# Shaping a nanobody to the surface of a glutaredoxin

The surface covered by this nanobody lay on a glutaredoxin from Gammaproteobacteria. It consisted of β-strands bearing both hydrophobic and charged side chains, a helix presenting a tryptophan and a leucine, and a polar stretch containing an arginine and aspartates.

Target sequence: MIELKFFHRQGCHLCDEMWDELSTVDGLDKIVLLKVDIDRDSDLKAEYGLRIPCLEGPNGISLSEHYLDHSRLLSYLRDV

Starting nanobody: QVQLVESGGGLVQAGGSLRLSCAASGSFSSYYERGWYRQAPGKERELVAAIFVTGNADYADSVKGRFTISRDNAKNTVYLQMNSLKPEDTAVYYCNFEPEYIYAGVPVKEEYWGKGTPVTVSS

The two are predicted to dock like this:
């Protein structure tokens, strides 16, 4: 099972929008999208504070920042 | 489908030390953020320590300098080293994590707790 990380912050409208879009993507039966609140850790705030919402693969590769990149995500899912 | 199993609790004299372990098993048993909580009789459960995905830790003020949280990712295990124990540390200690994720297109928010490991510190 493959885990992707979704970095977000409470009160972030773009984050809510990307999360809702991710809930509708077909073909994620082998994938877990883990929601990570960046405000729980100062290093996460420093790394992601200007990049949220951010979707990353298991090796830290960025799959989307600010807006969902559907083609990049689907290409990643095809190769896994 | 995560199971959390705490161990290492017991009876110890004030000033002593204990090391608690929380082993995680199941499909999500990678190095998620985990917390240690405790609940004394008649009190609300309180956070003791948390270890974040980065490895950084946060502690309750009452345990800073005495308790250390750590992890062994190869064993999916989180530890709580408790030194300079006081009678007010007497409680049942619980391991916790609360993943939020999407699986098979379904948003899921889950809350996992161990059964707890009792710690008694005698004066």

All structures and effects on binding described here were computed, so they are plausible estimates rather than measurements. Residues are numbered sequentially along each chain, not by an antibody scheme, and belong to the binder unless assigned to the target.

All three binding loops (CDRs) met the target at the start. In CDR1, Ser30 and Tyr32 hydrogen-bonded to target Glu3, and Glu33 formed a salt bridge with target Arg40. CDR2 gathered around target Asp41. In CDR3, Glu100 and Ile102 made backbone hydrogen bonds with the target strand carrying Leu33 and Lys35. Each candidate was made from the best design so far and compared with it.

## Candidate 1

Phe52→Tyr + Gly105→Ser ranked far worse than the starting design. Phe52 had rested against target Arg40 and Asp41, while Gly105 in CDR3 had only grazed target Ser23. The candidate could not be placed reliably on the target. Glycine allows turns that other residues resist, so serine may have strained the loop, but the two effects were not separated.

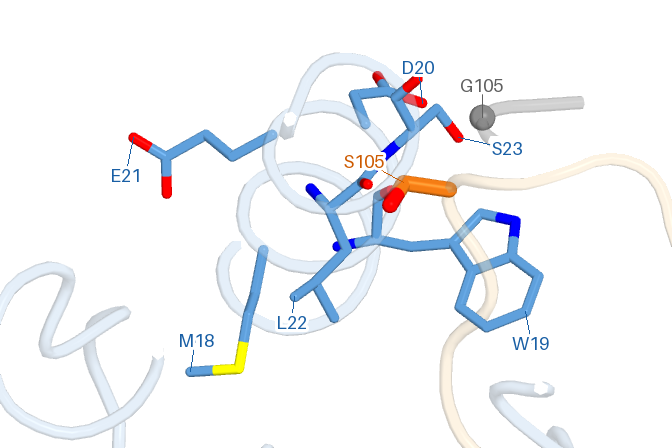
Gly105→Ser near target Trp19 and Ser23, overlaid on the earlier pose, with the old residue gray, the new one orange and target residues blue. Each close-up shows one of several predicted models, with close polar atoms joined by dashes; only those that persist from model to model count as bonds in the text.

## Candidate 2

Phe28→Val + Tyr31→Asp left the ranking about the same and was not kept. Tyr31 had scarcely reached target Lys5, whereas Asp31 formed a salt bridge with it, but also lay near the like charge of target Glu3. Elsewhere in CDR1, Ser29 gained a hydrogen bond to that glutamate, and position 28 lost its packing against target Val32. Gains and losses may have cancelled.

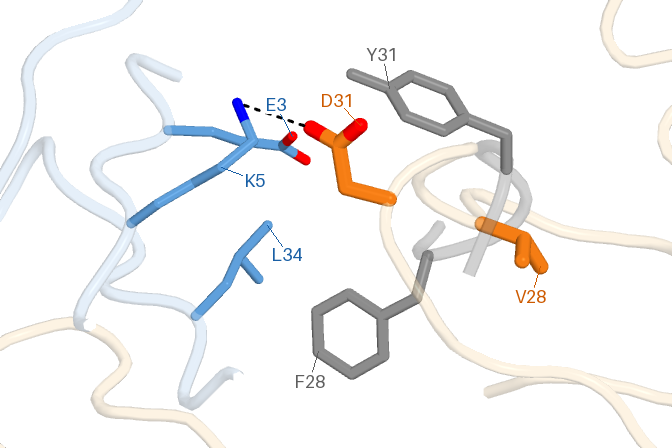
Phe28→Val + Tyr31→Asp near target Glu3, Lys5 and Leu34, with the old binder overlaid on the new pose.

## Candidate 3

Phe28→Val + Pro99→Phe gave a far poorer predicted binder, with no dependable binding geometry. Since Val28 had been tolerated in candidate 2, suspicion fell on position 99. Pro99 had made no consistent target contact, but its ring may have held CDR3 in shape.

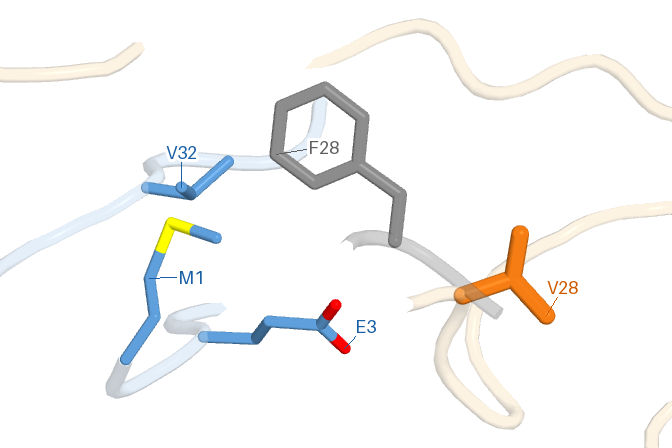
Phe28→Val near target Met1, Glu3 and Val32, overlaid on the earlier pose.

## Candidate 4

With Tyr32→Thr + Ile102→Val, the nanobody was predicted to bind far more weakly. Tyr32 had contacted target Glu3 and Leu34, and Ile102 had nestled among target Trp19, Leu22, Ser23 and Leu33. Both replacements were smaller and may have left hydrophobic surface unfilled, although the new complex was too uncertain to show this.

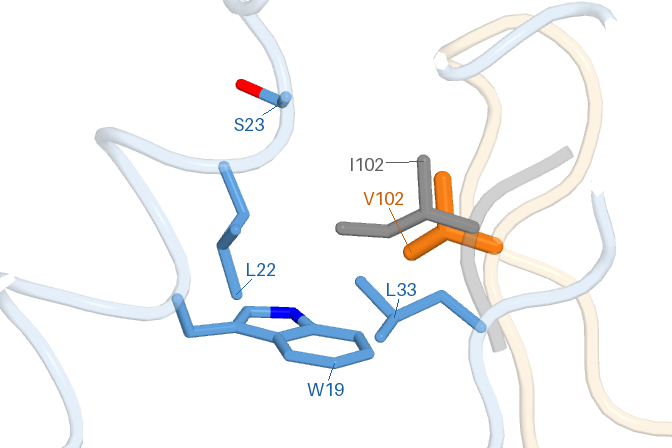
Ile102→Val among target Trp19, Leu22, Ser23 and Leu33.

## Candidate 5

Val53→Ile + Asn56→Ser + Pro99→Leu ranked worse, so the starting design still stood. In CDR2, Val53 had brushed target Lys5, and Asn56 had hydrogen-bonded to target Asp41 and Asp43. No trustworthy placement emerged. Serine may have been too short for those bonds, or the loss of Pro99 may have mattered.

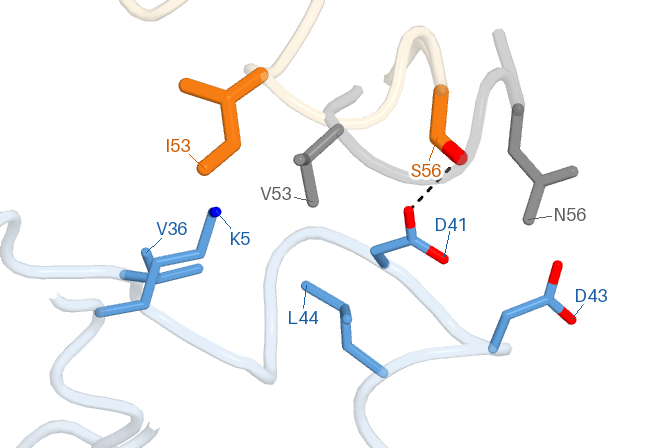
Val53→Ile + Asn56→Ser near target Lys5, Asp41 and Asp43.

## Candidate 6

Tyr31→Phe + Val53→Pro ranked far better and became the best design so far. Where Tyr31 had merely skimmed target Lys5, Phe31 packed against target Lys5, Phe7 and Val36. Removing the hydroxyl plausibly let the ring settle on this largely nonpolar strand surface. Pro53 lightly touched target Asp41 and may have stiffened CDR2, so neither mutation could take sole credit.

Ser29 also gained contacts with target Glu3 and Leu34, and Ala104 with target Asp29, while Asn56 and Pro107 lost some packing.

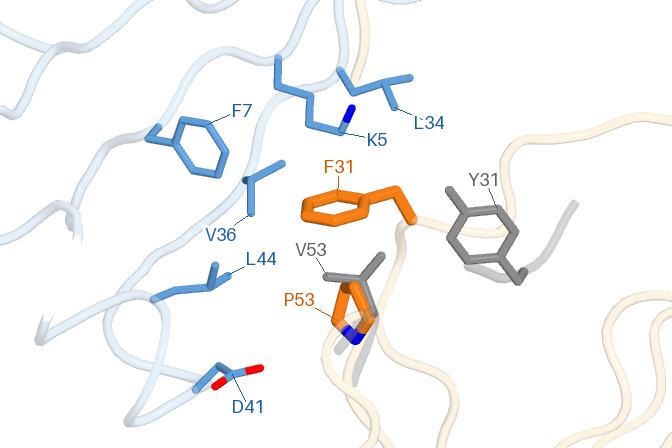
Tyr31→Phe + Val53→Pro near target Lys5, Phe7, Val36 and Asp41, with the old binder overlaid on the new pose.

## Candidate 7

Asn56→Ser + Glu100→Gln was a far poorer predicted binder than candidate 6, and its position on the target was unresolved. Glu100 had met target Lys35 through a backbone hydrogen bond, packing and a salt bridge. Neutral glutamine could not supply that charge pairing, and serine may have missed the target aspartates that Asn56 had reached.

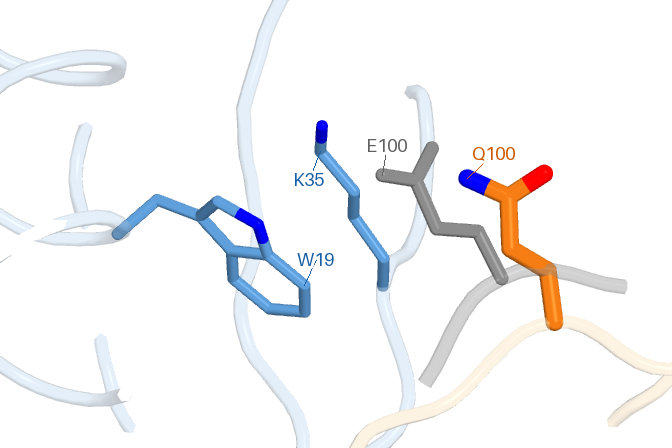
Glu100→Gln beside target Trp19 and Lys35.

## Candidate 8

After Phe52→His + Ile102→Thr, predicted binding was far weaker, and no reliable complex was obtained. Both mutations made a packing residue more polar, one facing target Arg40 and Asp41, the other target Trp19 and Leu22. Together with candidate 4, this suggested that position 102 needed isoleucine's hydrophobic bulk, though neither candidate changed it alone.

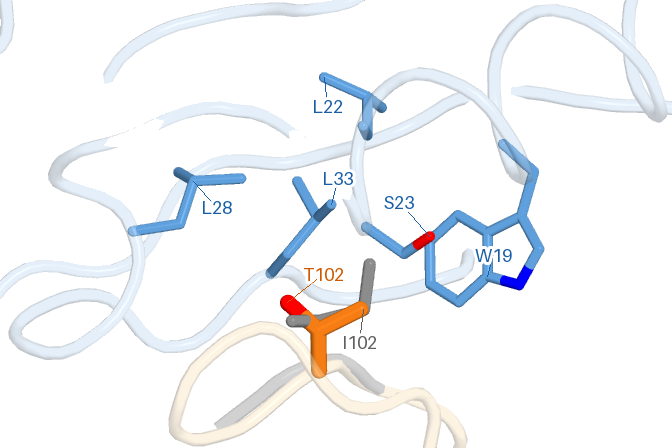
Ile102→Thr among target Trp19, Leu22, Ser23 and Leu33.

## Candidate 9

Tyr32→Val + Pro107→Lys was predicted to bind more tightly, and both mutations were carried forward. Pro107 in CDR3 had hardly reached target Ser23. Lys107 lay against target Trp19 and Ser23 and formed a salt bridge with target Asp20, a setting suited to a long hydrocarbon chain with a positive tip. Val32 preserved the packing against target Leu34.

Pro53 settled onto target Asp41 and Leu44, while Ser29, Phe31 and Ala104 lost some packing. The lysine offered the clearest explanation, but was not tested alone.

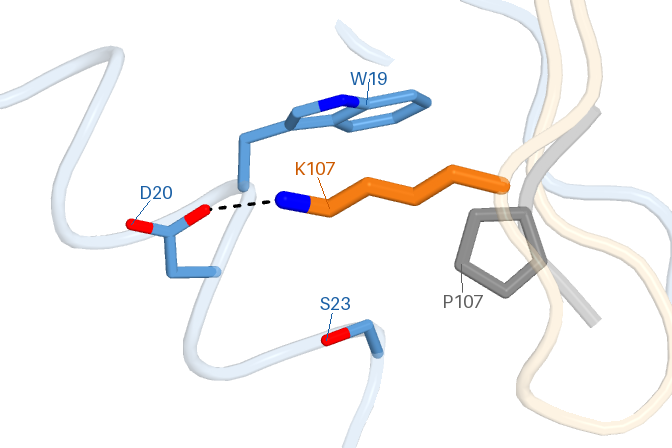
Pro107→Lys beside target Trp19, Asp20 and Ser23.

## Candidate 10

Phe52→Tyr + Tyr103→Arg ranked about level with candidate 9, which remained the best design so far. Tyr52 covered target Arg40 and Asp41 as phenylalanine had. In CDR3, Arg103 kept the contact with target Met1 and added target Val32, while Glu33 gained packing against target Arg40. The extra contacts brought no evident advantage.

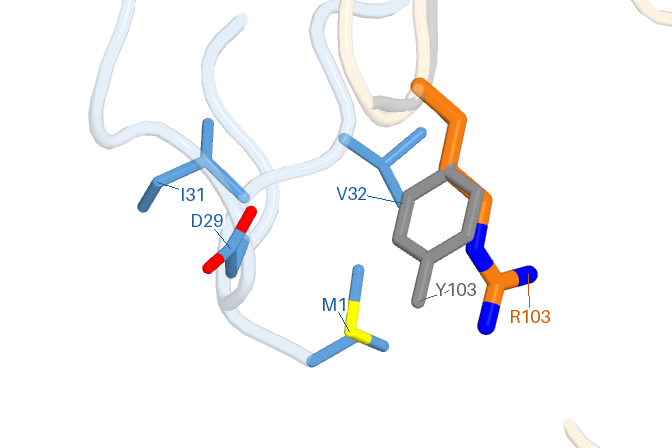
Tyr103→Arg near target Met1 and Val32.

## Candidate 11

Phe52→Tyr + Pro99→Val ranked far worse. Tyr52 kept the ring's usual contacts, and Val99 just brushed target Leu34. Although Glu98 gained a salt bridge with target Arg40, the binder's Val32 lost its packing against target Leu34, as did Pro53 against target Asp41. Because Tyr52 had just been tolerated, losing the proline was the likelier cause, perhaps through altered loop shape.

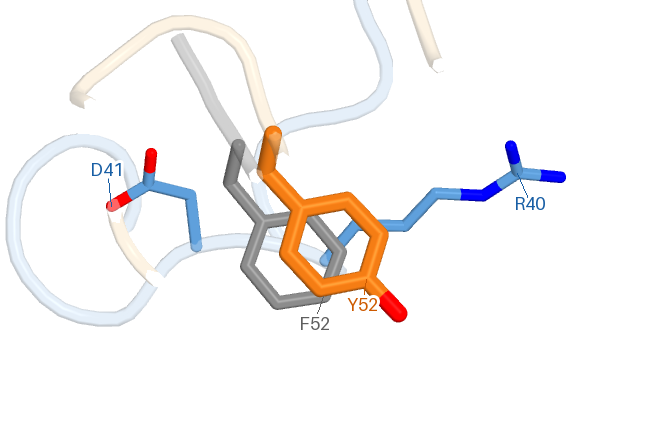
Phe52→Tyr beside target Arg40 and Asp41.

## Candidate 12

Glu33→Asp + Phe52→Tyr left predicted binding essentially unchanged and was not adopted. The shorter Asp33 still formed the salt bridge with target Arg40, suggesting that charge mattered more than length here. Tyr52 packed as before, Phe31 regained target Val36, and Thr54 replaced Asn56 as a hydrogen-bond partner of target Asp43.

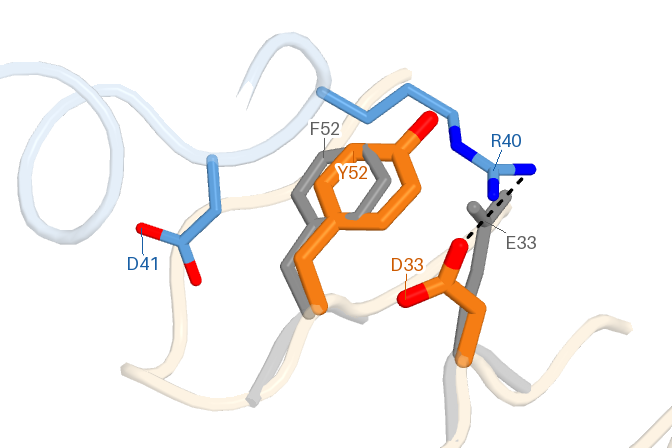
Glu33→Asp + Phe52→Tyr near target Arg40 and Asp41.

## Candidate 13

With Phe52→Tyr + Val106→Arg, the ranking hardly moved, and candidate 9 was retained. The ring at 52 still lay against target Arg40 and Asp41. Position 106 in CDR3 made no stable target contact as either valine or arginine, which probably explained its indifference to the new charge.

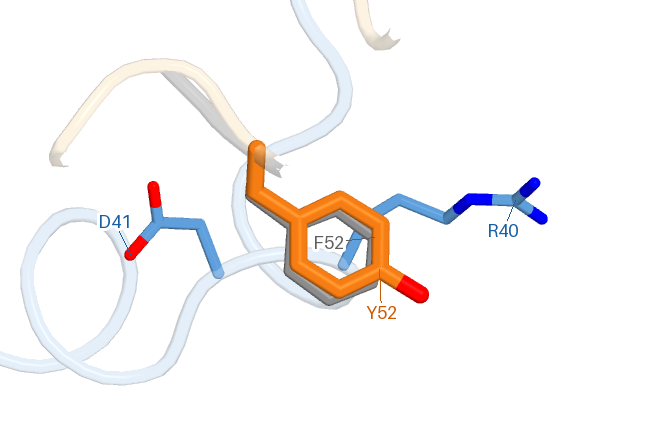
Phe52→Tyr next to target Arg40 and Asp41.

## Candidate 14

Phe31→Asp + Thr54→His produced a far poorer predicted binder, whose placement was uncertain. Aspartate removed the ring that had covered target Lys5 and Phe7. Thr54 had hydrogen-bonded to target Asp41 and fitted against target Asp43 and Leu44, where histidine may have been too bulky. Asp31 had been tolerated in candidate 2, but there it replaced a loosely engaged tyrosine.

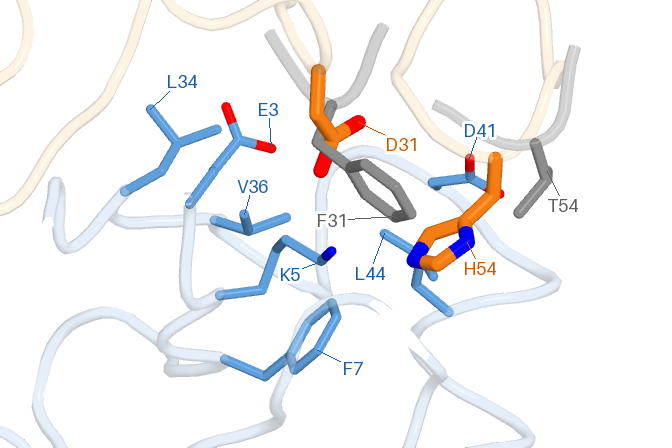
Phe31→Asp + Thr54→His near target Lys5, Phe7, Asp41 and Leu44, overlaid on the earlier pose.

## Candidate 15

Phe28→Ile + Phe52→Tyr + Tyr103→Arg ranked better and replaced candidate 9 as the best design so far. Tyr52 kept the packing against target Arg40 and Asp41, and Arg103 again reached target Val32 as well as target Met1. Only Ile28 distinguished this sequence from candidate 10, so it appeared to tip the balance. The contacts did not explain why, since neither residue at 28 steadily touched the target.

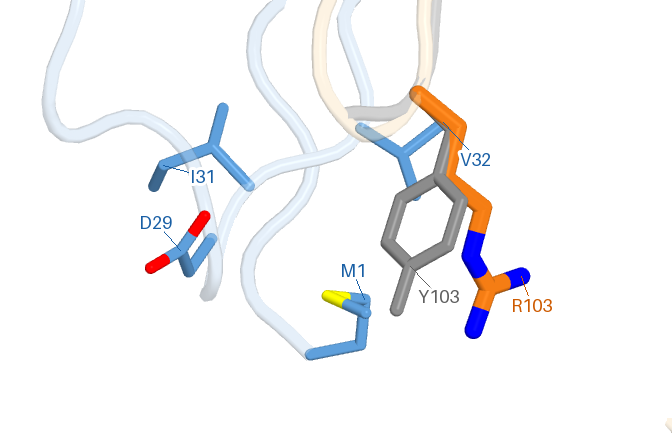
Tyr103→Arg beside target Met1 and Val32.

## Candidate 16

Phe31→Ile + Glu33→Thr + Thr54→Arg was predicted to bind far more weakly and yielded no convincing complex. It removed the ring lying on target Lys5, Phe7 and Val36, the charge paired with target Arg40, and the small side chain bonded to target Asp41. Any of these losses could have been responsible.

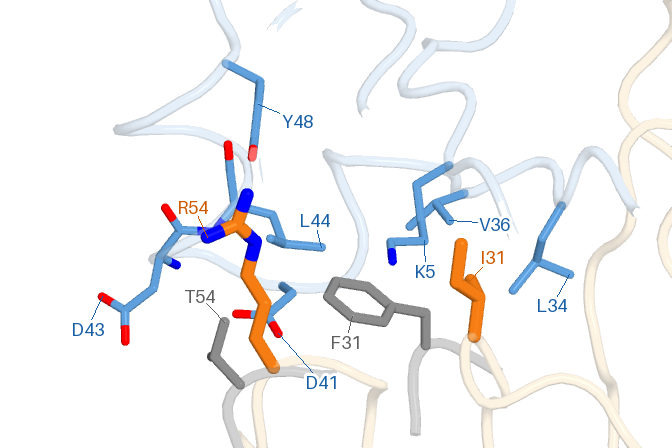
Phe31→Ile + Thr54→Arg near target Lys5, Val36, Asp41 and Asp43, overlaid on the earlier pose.

## The final design

Candidate 15 was the best overall, ranking far better than the start with a confidently predicted interface. It carried Phe28→Ile + Tyr31→Phe + Tyr32→Val + Phe52→Tyr + Val53→Pro + Tyr103→Arg + Pro107→Lys.

Final sequence: QVQLVESGGGLVQAGGSLRLSCAASGSISSFVERGWYRQAPGKERELVAAIYPTGNADYADSVKGRFTISRDNAKNTVYLQMNSLKPEDTAVYYCNFEPEYIRAGVKVKEEYWGKGTPVTVSS

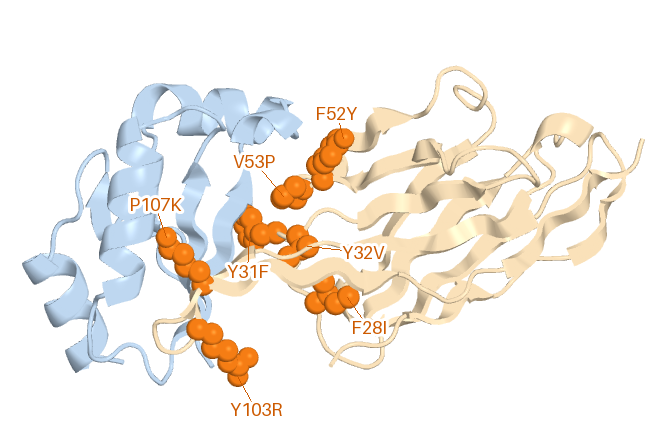
The final complex, with the target pale blue, the binder pale orange and side chains that differ from the start as orange spheres.

## What this target wants from a binder

On the target's strands, the predictions favored a nonpolar ring at binder position 31, with binder Val32 and Tyr101 covering target Leu34 and an acidic residue at 100 facing target Lys35. At the helix bearing target Trp19, they favored hydrophobic Ile102 and a long, positive side chain at 107 that reached target Asp20. Around target Arg40 and Asp41, they favored either acid at 33, phenylalanine or tyrosine at 52, proline at 53, and the compact hydrogen-bonding residues Thr54 and Asn56. Ile28 and Pro99 appeared useful despite lacking steady target contacts.

The predictions disfavored designs that replaced Pro99 or Gly105, shortened residue 56 or 102, enlarged residue 54, or removed the charge at 33 or 100. Because those mutations always came with others, each remained an inferred risk.